Student: A phenylalanine sits on a helix in the target's binding site, with both hydrophobic and charged residues around it. The target is a DUF930 domain-containing protein from Hyphomicrobiales, possibly just one domain of it.

Target sequence: MVHAKQLLSAKILADPRSKGALAALRQLARDDRIIQLCNFEVMEQVHRWNSDYQPDSVSAYAKADTKLSGLTLQADGGALRSKRHWYDVKFRCEVTPDLEQVVAFGFSLGAEIPESEWEEHSLPVFDGRSDC

Starting minibinder: GFKFFAFRVKTKDGEIPYLIVVVEIDEKAKSNRRVVRTPIDNDGKIFVVTMVVDKKANPFRVKIEQIN

The predicted pose of the binder on its target:
Amino acid sequence: MVHAKQLLSAKILADPRSKGALAALRQLARDDRIIQLCNFEVMEQVHRWNSDYQPDSVSAYAKADTKLSGLTLQADGGALRSKRHWYDVKFRCEVTPDLEQVVAFGFSLGAEIPESEWEEHSLPVFDGRSDC
Amino acid sequence: GFKFFAFRVKTKDGEIPYLIVVVEIDEKAKSNRRVVRTPIDNDGKIFVVTMVVDKKANPFRVKIEQIN
């Protein structure tokens, strides 16, 4: 498991381009809000860990339900998209009590998920224009 | 049921680092193509999320377009 030495998503959420994401997080049920906040962090941490990955989508529960204990989320069956391909990802993520920031994070990036398996895990294919 | 995805989206006006997309997915349905178009208001920028579920060739396609 790669342990984060620096948390990354809070600065990006403070960017004016993230005003919509902050508003959307506020509209989510508590568990979903925690999941999406942690999803933002895994995208940043995977890229920082190896810049050959350019994460642009995450589903925390593609292959298994997440587990939430207090403020700590465990995702053992997540999927992360980079360069039009999906990869297995596992992560542990703890958030502040006000649900605004990630305070602890670790992840393990796994193998590429074969395209033949994407449908059964509800992992989308983007056509050329969906990458804008 | 409903599934939430986090997206990073590049548009004509630049990158939106974080966009939350909600999709309704019937995980047991294995037939019939379904097209869903969902507008999302992201701080005044309207994104239409087009989703096509087709079990034959490309069972879950997503297109995200800013329309304004």

How do they meet?

Tutor: The structures and binding effects here are all computed predictions, with no laboratory measurement behind them. That phenylalanine is target Phe40, and binder Ala6, Tyr18 and Ile20 gather around it. The binder's first strand pairs with the target strand at Asp56 to Val58, while its fifth follows the target loop around Val125.

Student: What happens on changing binder lysine 55 to tyrosine?

Tutor: That is predicted to weaken binding. Either residue at this loop position only grazes target Glu119. Binder Phe60 loses its contact with target Leu123, which may contribute.

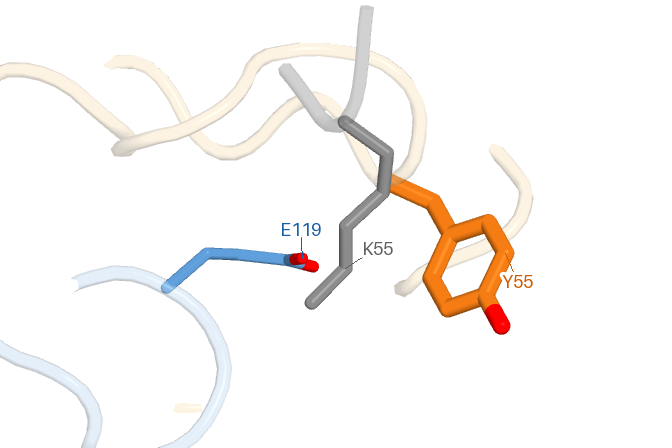
Binder lysine 55 (gray) to tyrosine (orange), with target Glu119 (blue). Only one of the repeated predictions is pictured each time, with dashes for its possible hydrogen bonds; the text follows the consensus of the predictions, so the two can differ.

Student: How about tyrosine 18 to tryptophan together with asparagine 42 to tyrosine?

Tutor: This mutant is far inferior by the score, and it cannot be placed reliably on the target. Tyr18, on the second strand, normally lies against target Ile12, Leu13, Phe40 and Met43 and hydrogen bonds to Glu44. Binder Asn42, on the third, touches target Gly20. Larger rings may crowd either spot, but the two effects cannot be separated.

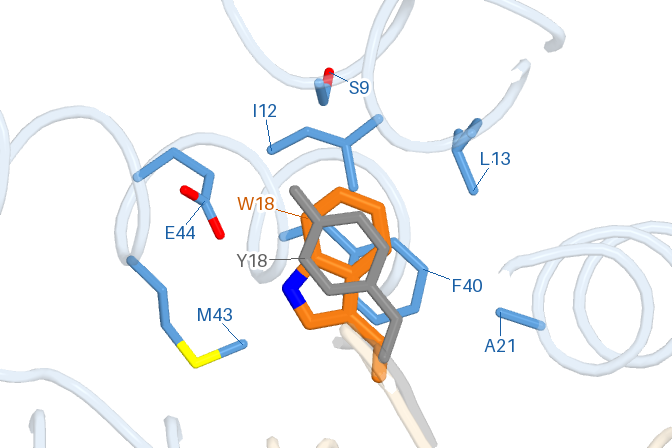
Tyrosine 18 to tryptophan, with target Ile12, Leu13, Phe40, Met43 and Glu44.

Student: And isoleucine 20 to glutamate?

Tutor: It is predicted to weaken binding greatly. Ile20 reaches from the second strand into a mostly hydrophobic patch of target Ala24, Leu25, Gln36 and Phe40. The mutant has no dependable bound arrangement, probably because burying a charge there is costly.

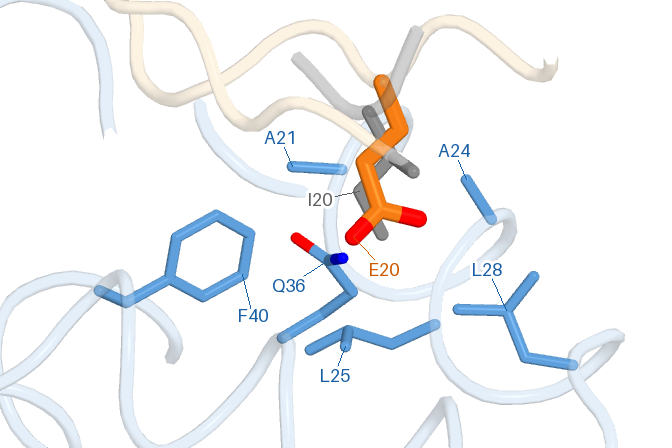
Isoleucine 20 to glutamate, with target Ala24, Leu25, Gln36 and Phe40.

Student: What does lysine 45 to arginine do?

Tutor: It is predicted to strengthen binding greatly, and this mutant becomes the working design. Lys45, on the fourth strand, has no lasting target contact, and arginine only brushes target Arg17, a like charge. Elsewhere, binder Phe4 gains packing and a backbone hydrogen bond with target Gln36, and binder Arg8 meets target Met43, while contacts with target Tyr61 and Ser59 disappear. That first-strand adjustment may matter more than anything the new arginine touches.

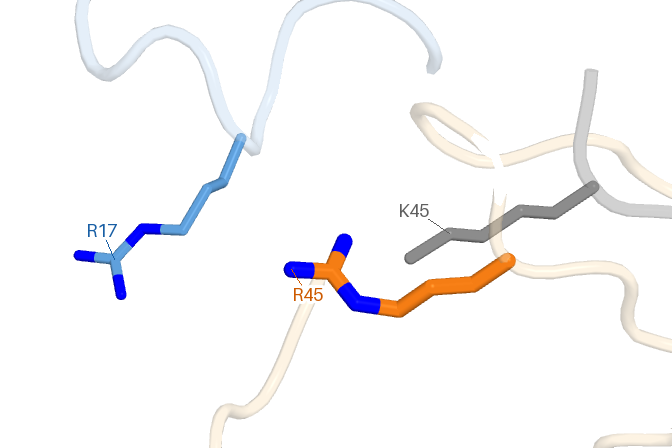
Lysine 45 to arginine, with target Arg17.

Student: What about phenylalanine 7 to tyrosine plus tyrosine 18 to glutamate?

Tutor: By the score, the pair is far inferior to the working design, and its placement is uncertain. Binder Phe7, on the first strand, ordinarily rests against target Ser57 and Phe126. Glutamate at 18 would put an acid beside target Glu44 and remove a ring from hydrophobic surroundings. That is a plausible cause, though neither change is isolated.

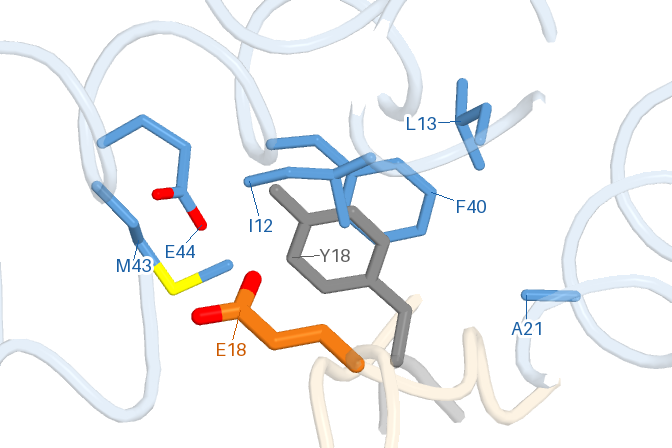
Tyrosine 18 to glutamate, overlaid on the earlier pose, with target Ile12, Phe40 and Glu44.

Student: How does arginine 45 to glutamate fare?

Tutor: It is predicted to weaken binding sharply. Glutamate turns the glancing contact with target Arg17 into a salt bridge, but the binder shifts, its Phe4 leaving target Gln36 and its Arg8 leaving target Met43. An attractive charge pair apparently cannot make up for that rearrangement.

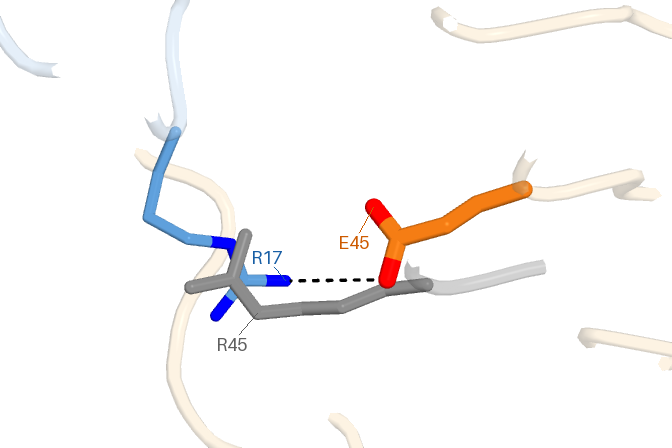
Arginine 45 to glutamate, with target Arg17.

Student: And asparagine 58 to aspartate?

Tutor: The mutant is far inferior by the score. This loop residue gives up packing against target Ser122 and just reaches Glu119. Binder Arg33 loses its salt bridge to that glutamate, and binder Phe4 loses target Gln36. Repulsion between the two acids may be responsible.

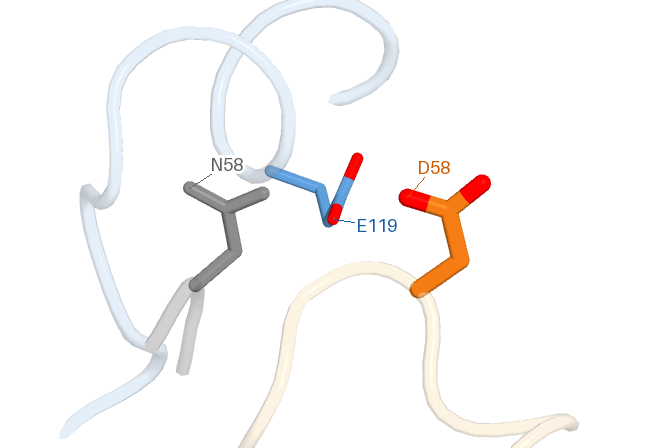
Asparagine 58 to aspartate, with the old binder overlaid on the new pose beside target Glu119.

Student: What follows from valine 9 to methionine?

Tutor: Binding is predicted to weaken greatly. On the first strand, valine skims target Cys132, whereas methionine skims Ser130. The binder moves, regaining contacts with target Tyr61 and Ser59 but losing those of Phe4 with target Gln36 and Arg8 with target Met43. The longer side chain may disturb how the strand sits.

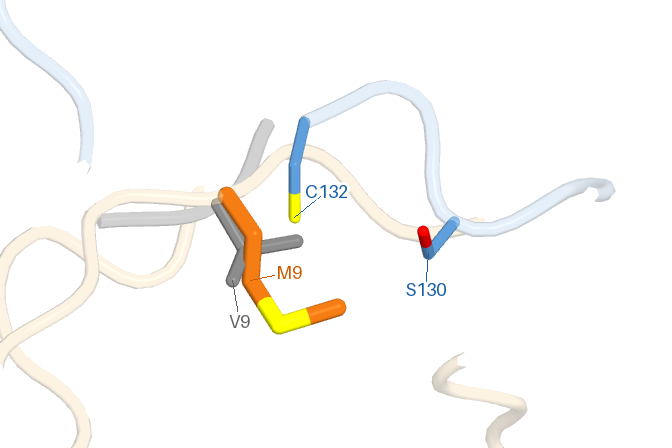
Valine 9 to methionine, with target Ser130 and Cys132.

Student: What about aspartate 43 to threonine?

Tutor: It is far inferior by the score, with no trustworthy bound structure. The loop aspartate only lightly touches target Pro16, Arg17 and Lys19. Its negative charge may suit that basic stretch, but such faint contacts do not explain so large an effect.

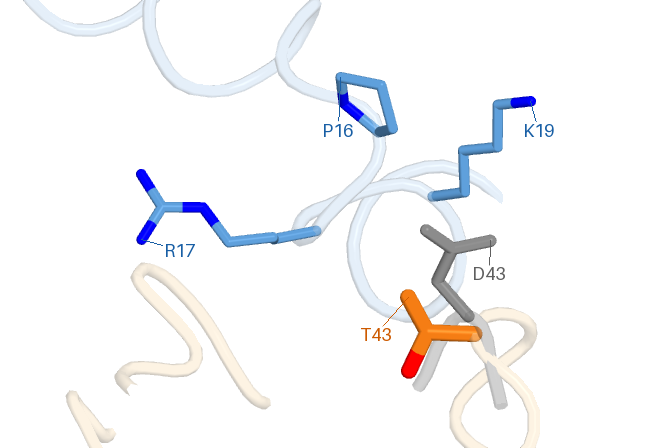
Aspartate 43 to threonine, with target Pro16, Arg17 and Lys19.

Student: And proline 17 to glycine?

Tutor: This change is predicted to strengthen binding, and it joins Arg45 in the working design. Neither residue keeps steady contact with the target here. However, binder Arg8 gains packing against target Glu44 and Pro55, plus a hydrogen bond to the Pro55 backbone. Proline constrains a strand and lacks a backbone amide hydrogen, so removing it from the second strand may let the sheet settle.

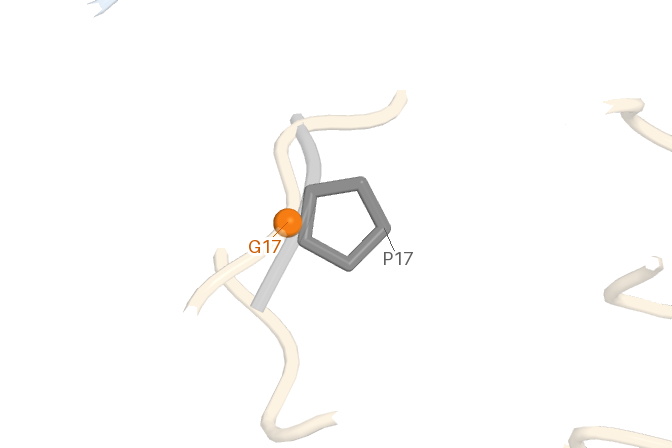
Proline 17 to glycine, with no target residue near enough to draw.

Student: What does tyrosine 18 to phenylalanine do?

Tutor: Predicted binding is about unchanged, so tyrosine stays. Phenylalanine loses the hydrogen bond to target Glu44, but still lies against Ile12, Phe40 and Glu44 and adds Leu13. This suggests that the ring matters more than its hydroxyl.

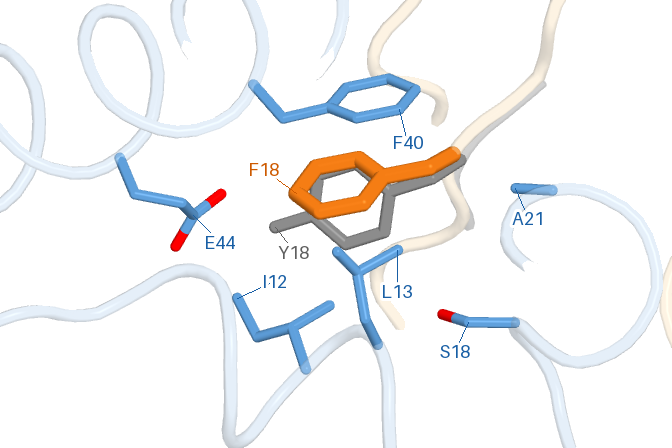
Tyrosine 18 to phenylalanine, with target Ile12, Leu13, Phe40 and Glu44.

Student: How about alanine 6 to arginine?

Tutor: That is predicted to weaken binding greatly. Ala6, on the first strand, sits against target Phe40, and its backbone hydrogen bonds to Gln36. Arginine keeps Phe40 and reaches Met43, but loses that bond. Binder Phe7 also loses packing with target Ser57, and binder Arg8 with target Met43 and Glu44. The long side chain seems to crowd out its neighbours.

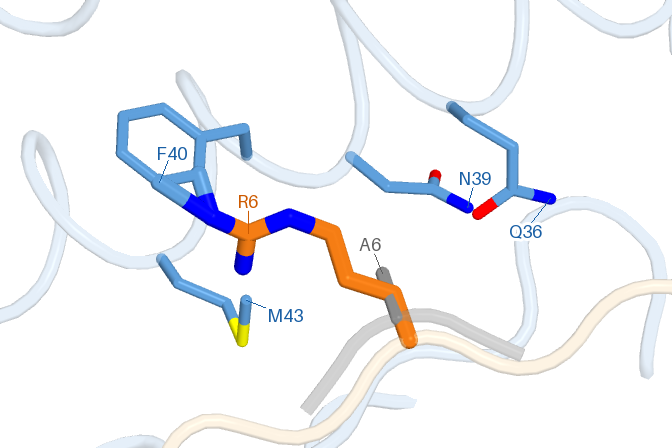
Alanine 6 to arginine, with target Gln36, Asn39, Phe40 and Met43.

Student: And alanine 6 to serine?

Tutor: The two are roughly level by the score, and alanine is kept. Serine preserves alanine's contacts and adds a side-chain hydrogen bond to target Gln36, while binder Asn42 loses one to the backbone of target Arg17. Small size appears to be what this position needs.

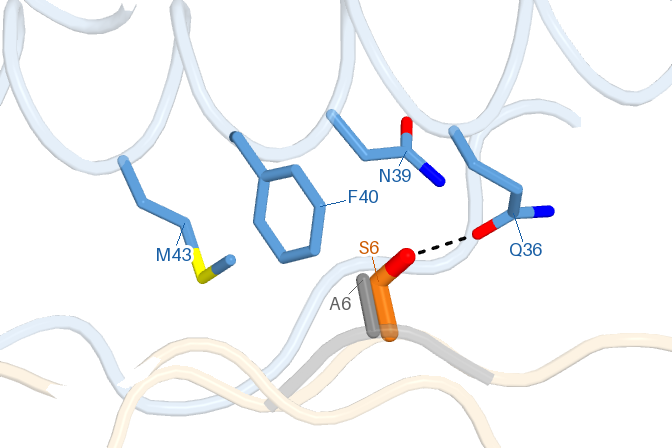
Alanine 6 to serine, with target Gln36, Asn39, Phe40 and Met43.

Student: What happens with lysine 63 to asparagine?

Tutor: Predicted binding stays much the same, so lysine remains. On the fifth strand, it rests against target Asp127, whereas asparagine hydrogen bonds to that residue's side chain and backbone. Such bonds may gain little because they replace bonds to water.

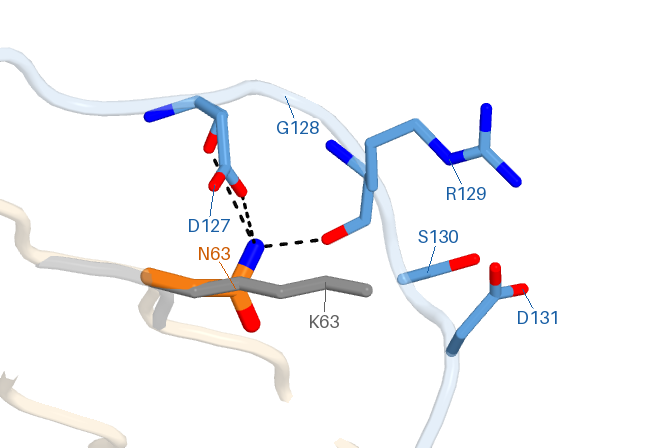
Lysine 63 to asparagine, with target Asp127 through Asp131.

Student: What about phenylalanine 4 to isoleucine with threonine 11 to aspartate?

Tutor: This mutant is superior by the score, and both first-strand changes enter the working design. Ile4 keeps the packing against target Leu28, Asp32 and Gln36, though not the backbone hydrogen bond to Gln36. Binder Thr11 has no steady partner, but Asp11 forms a salt bridge with target Arg17, as binder Glu15 loses its own. Binder Ile16 also gains target Ile12, and binder Tyr18 gains target Ser9 and Ser18. Either change, or both, could supply the benefit.

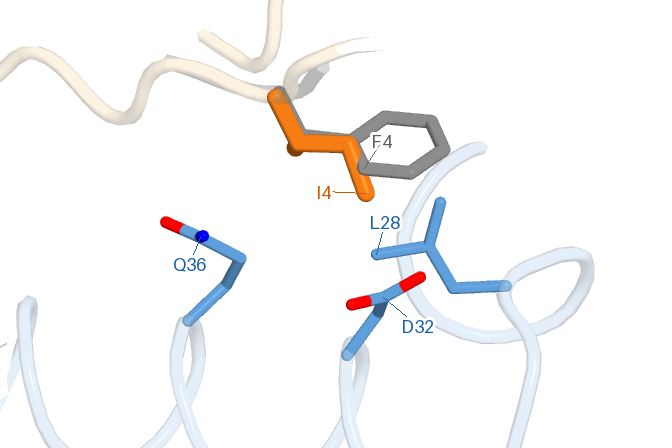
Phenylalanine 4 to isoleucine, with target Leu28, Asp32 and Gln36.

Student: And arginine 8 to glycine?

Tutor: It is predicted to weaken binding. Glycine retains the first strand's backbone pairing with target Asp56, but loses arginine's salt bridge to Glu44, its hydrogen bond to Pro55 and its packing, including against Met43. The side chain therefore seems to add something beyond strand pairing.

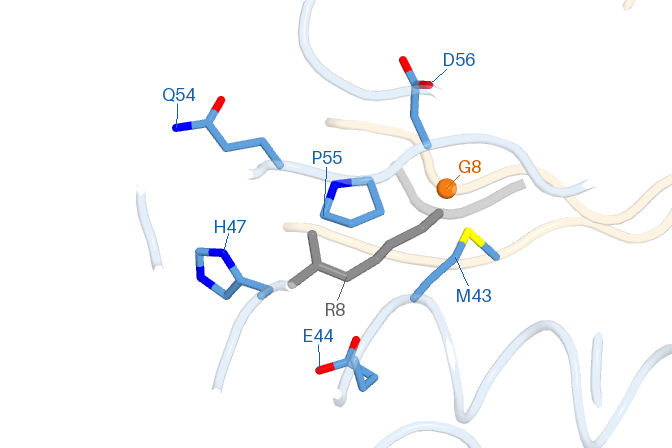
Arginine 8 to glycine, with target Met43, Glu44, Pro55 and Asp56.

Student: Which design comes out best overall?

Tutor: The one combining lysine 45 to arginine, proline 17 to glycine, phenylalanine 4 to isoleucine and threonine 11 to aspartate. It is far superior to the start by the score, and its interface is predicted with confidence.

Its sequence: GFKIFAFRVKDKDGEIGYLIVVVEIDEKAKSNRRVVRTPIDNDGRIFVVTMVVDKKANPFRVKIEQIN

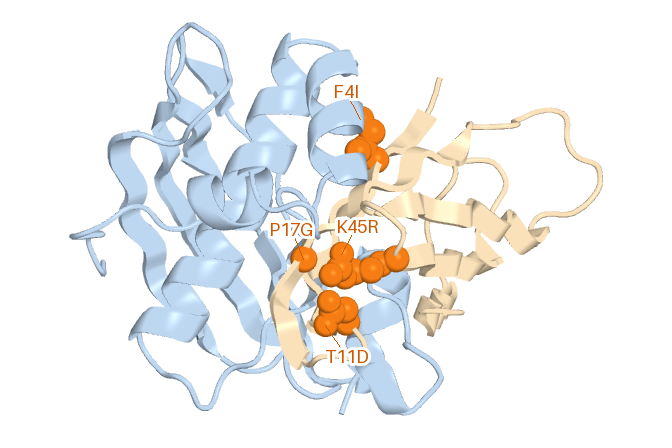
The final complex, with the target pale blue, the binder pale orange and the changed side chains as orange spheres.

Student: So what does this target want from a binder?

Tutor: The predictions favor a close, largely hydrophobic fit around target Phe40: a small residue at binder position 6, tyrosine or phenylalanine at 18, and isoleucine at 20. Nearby, a hydrophobic side chain at 4 covers target Leu28. Backbone pairing joins binder Arg8 to target Asp56, and binder Phe60 and Val62 to the target loop around Val125.

Around that core, they favor arginine at 8 facing target Glu44, and aspartate at 43, perhaps also at 11, beside target Lys19 and Arg17. Arginine at binder position 45 and glycine rather than proline at 17 are preferred too, apparently through effects on contacts elsewhere.

They argue against charge in the hydrophobic patch, long side chains at binder positions 6 and 9, and acids at 45 and 58. A new salt bridge or hydrogen bond is no guarantee of better predicted binding, so weigh it against what happens across the rest of the interface.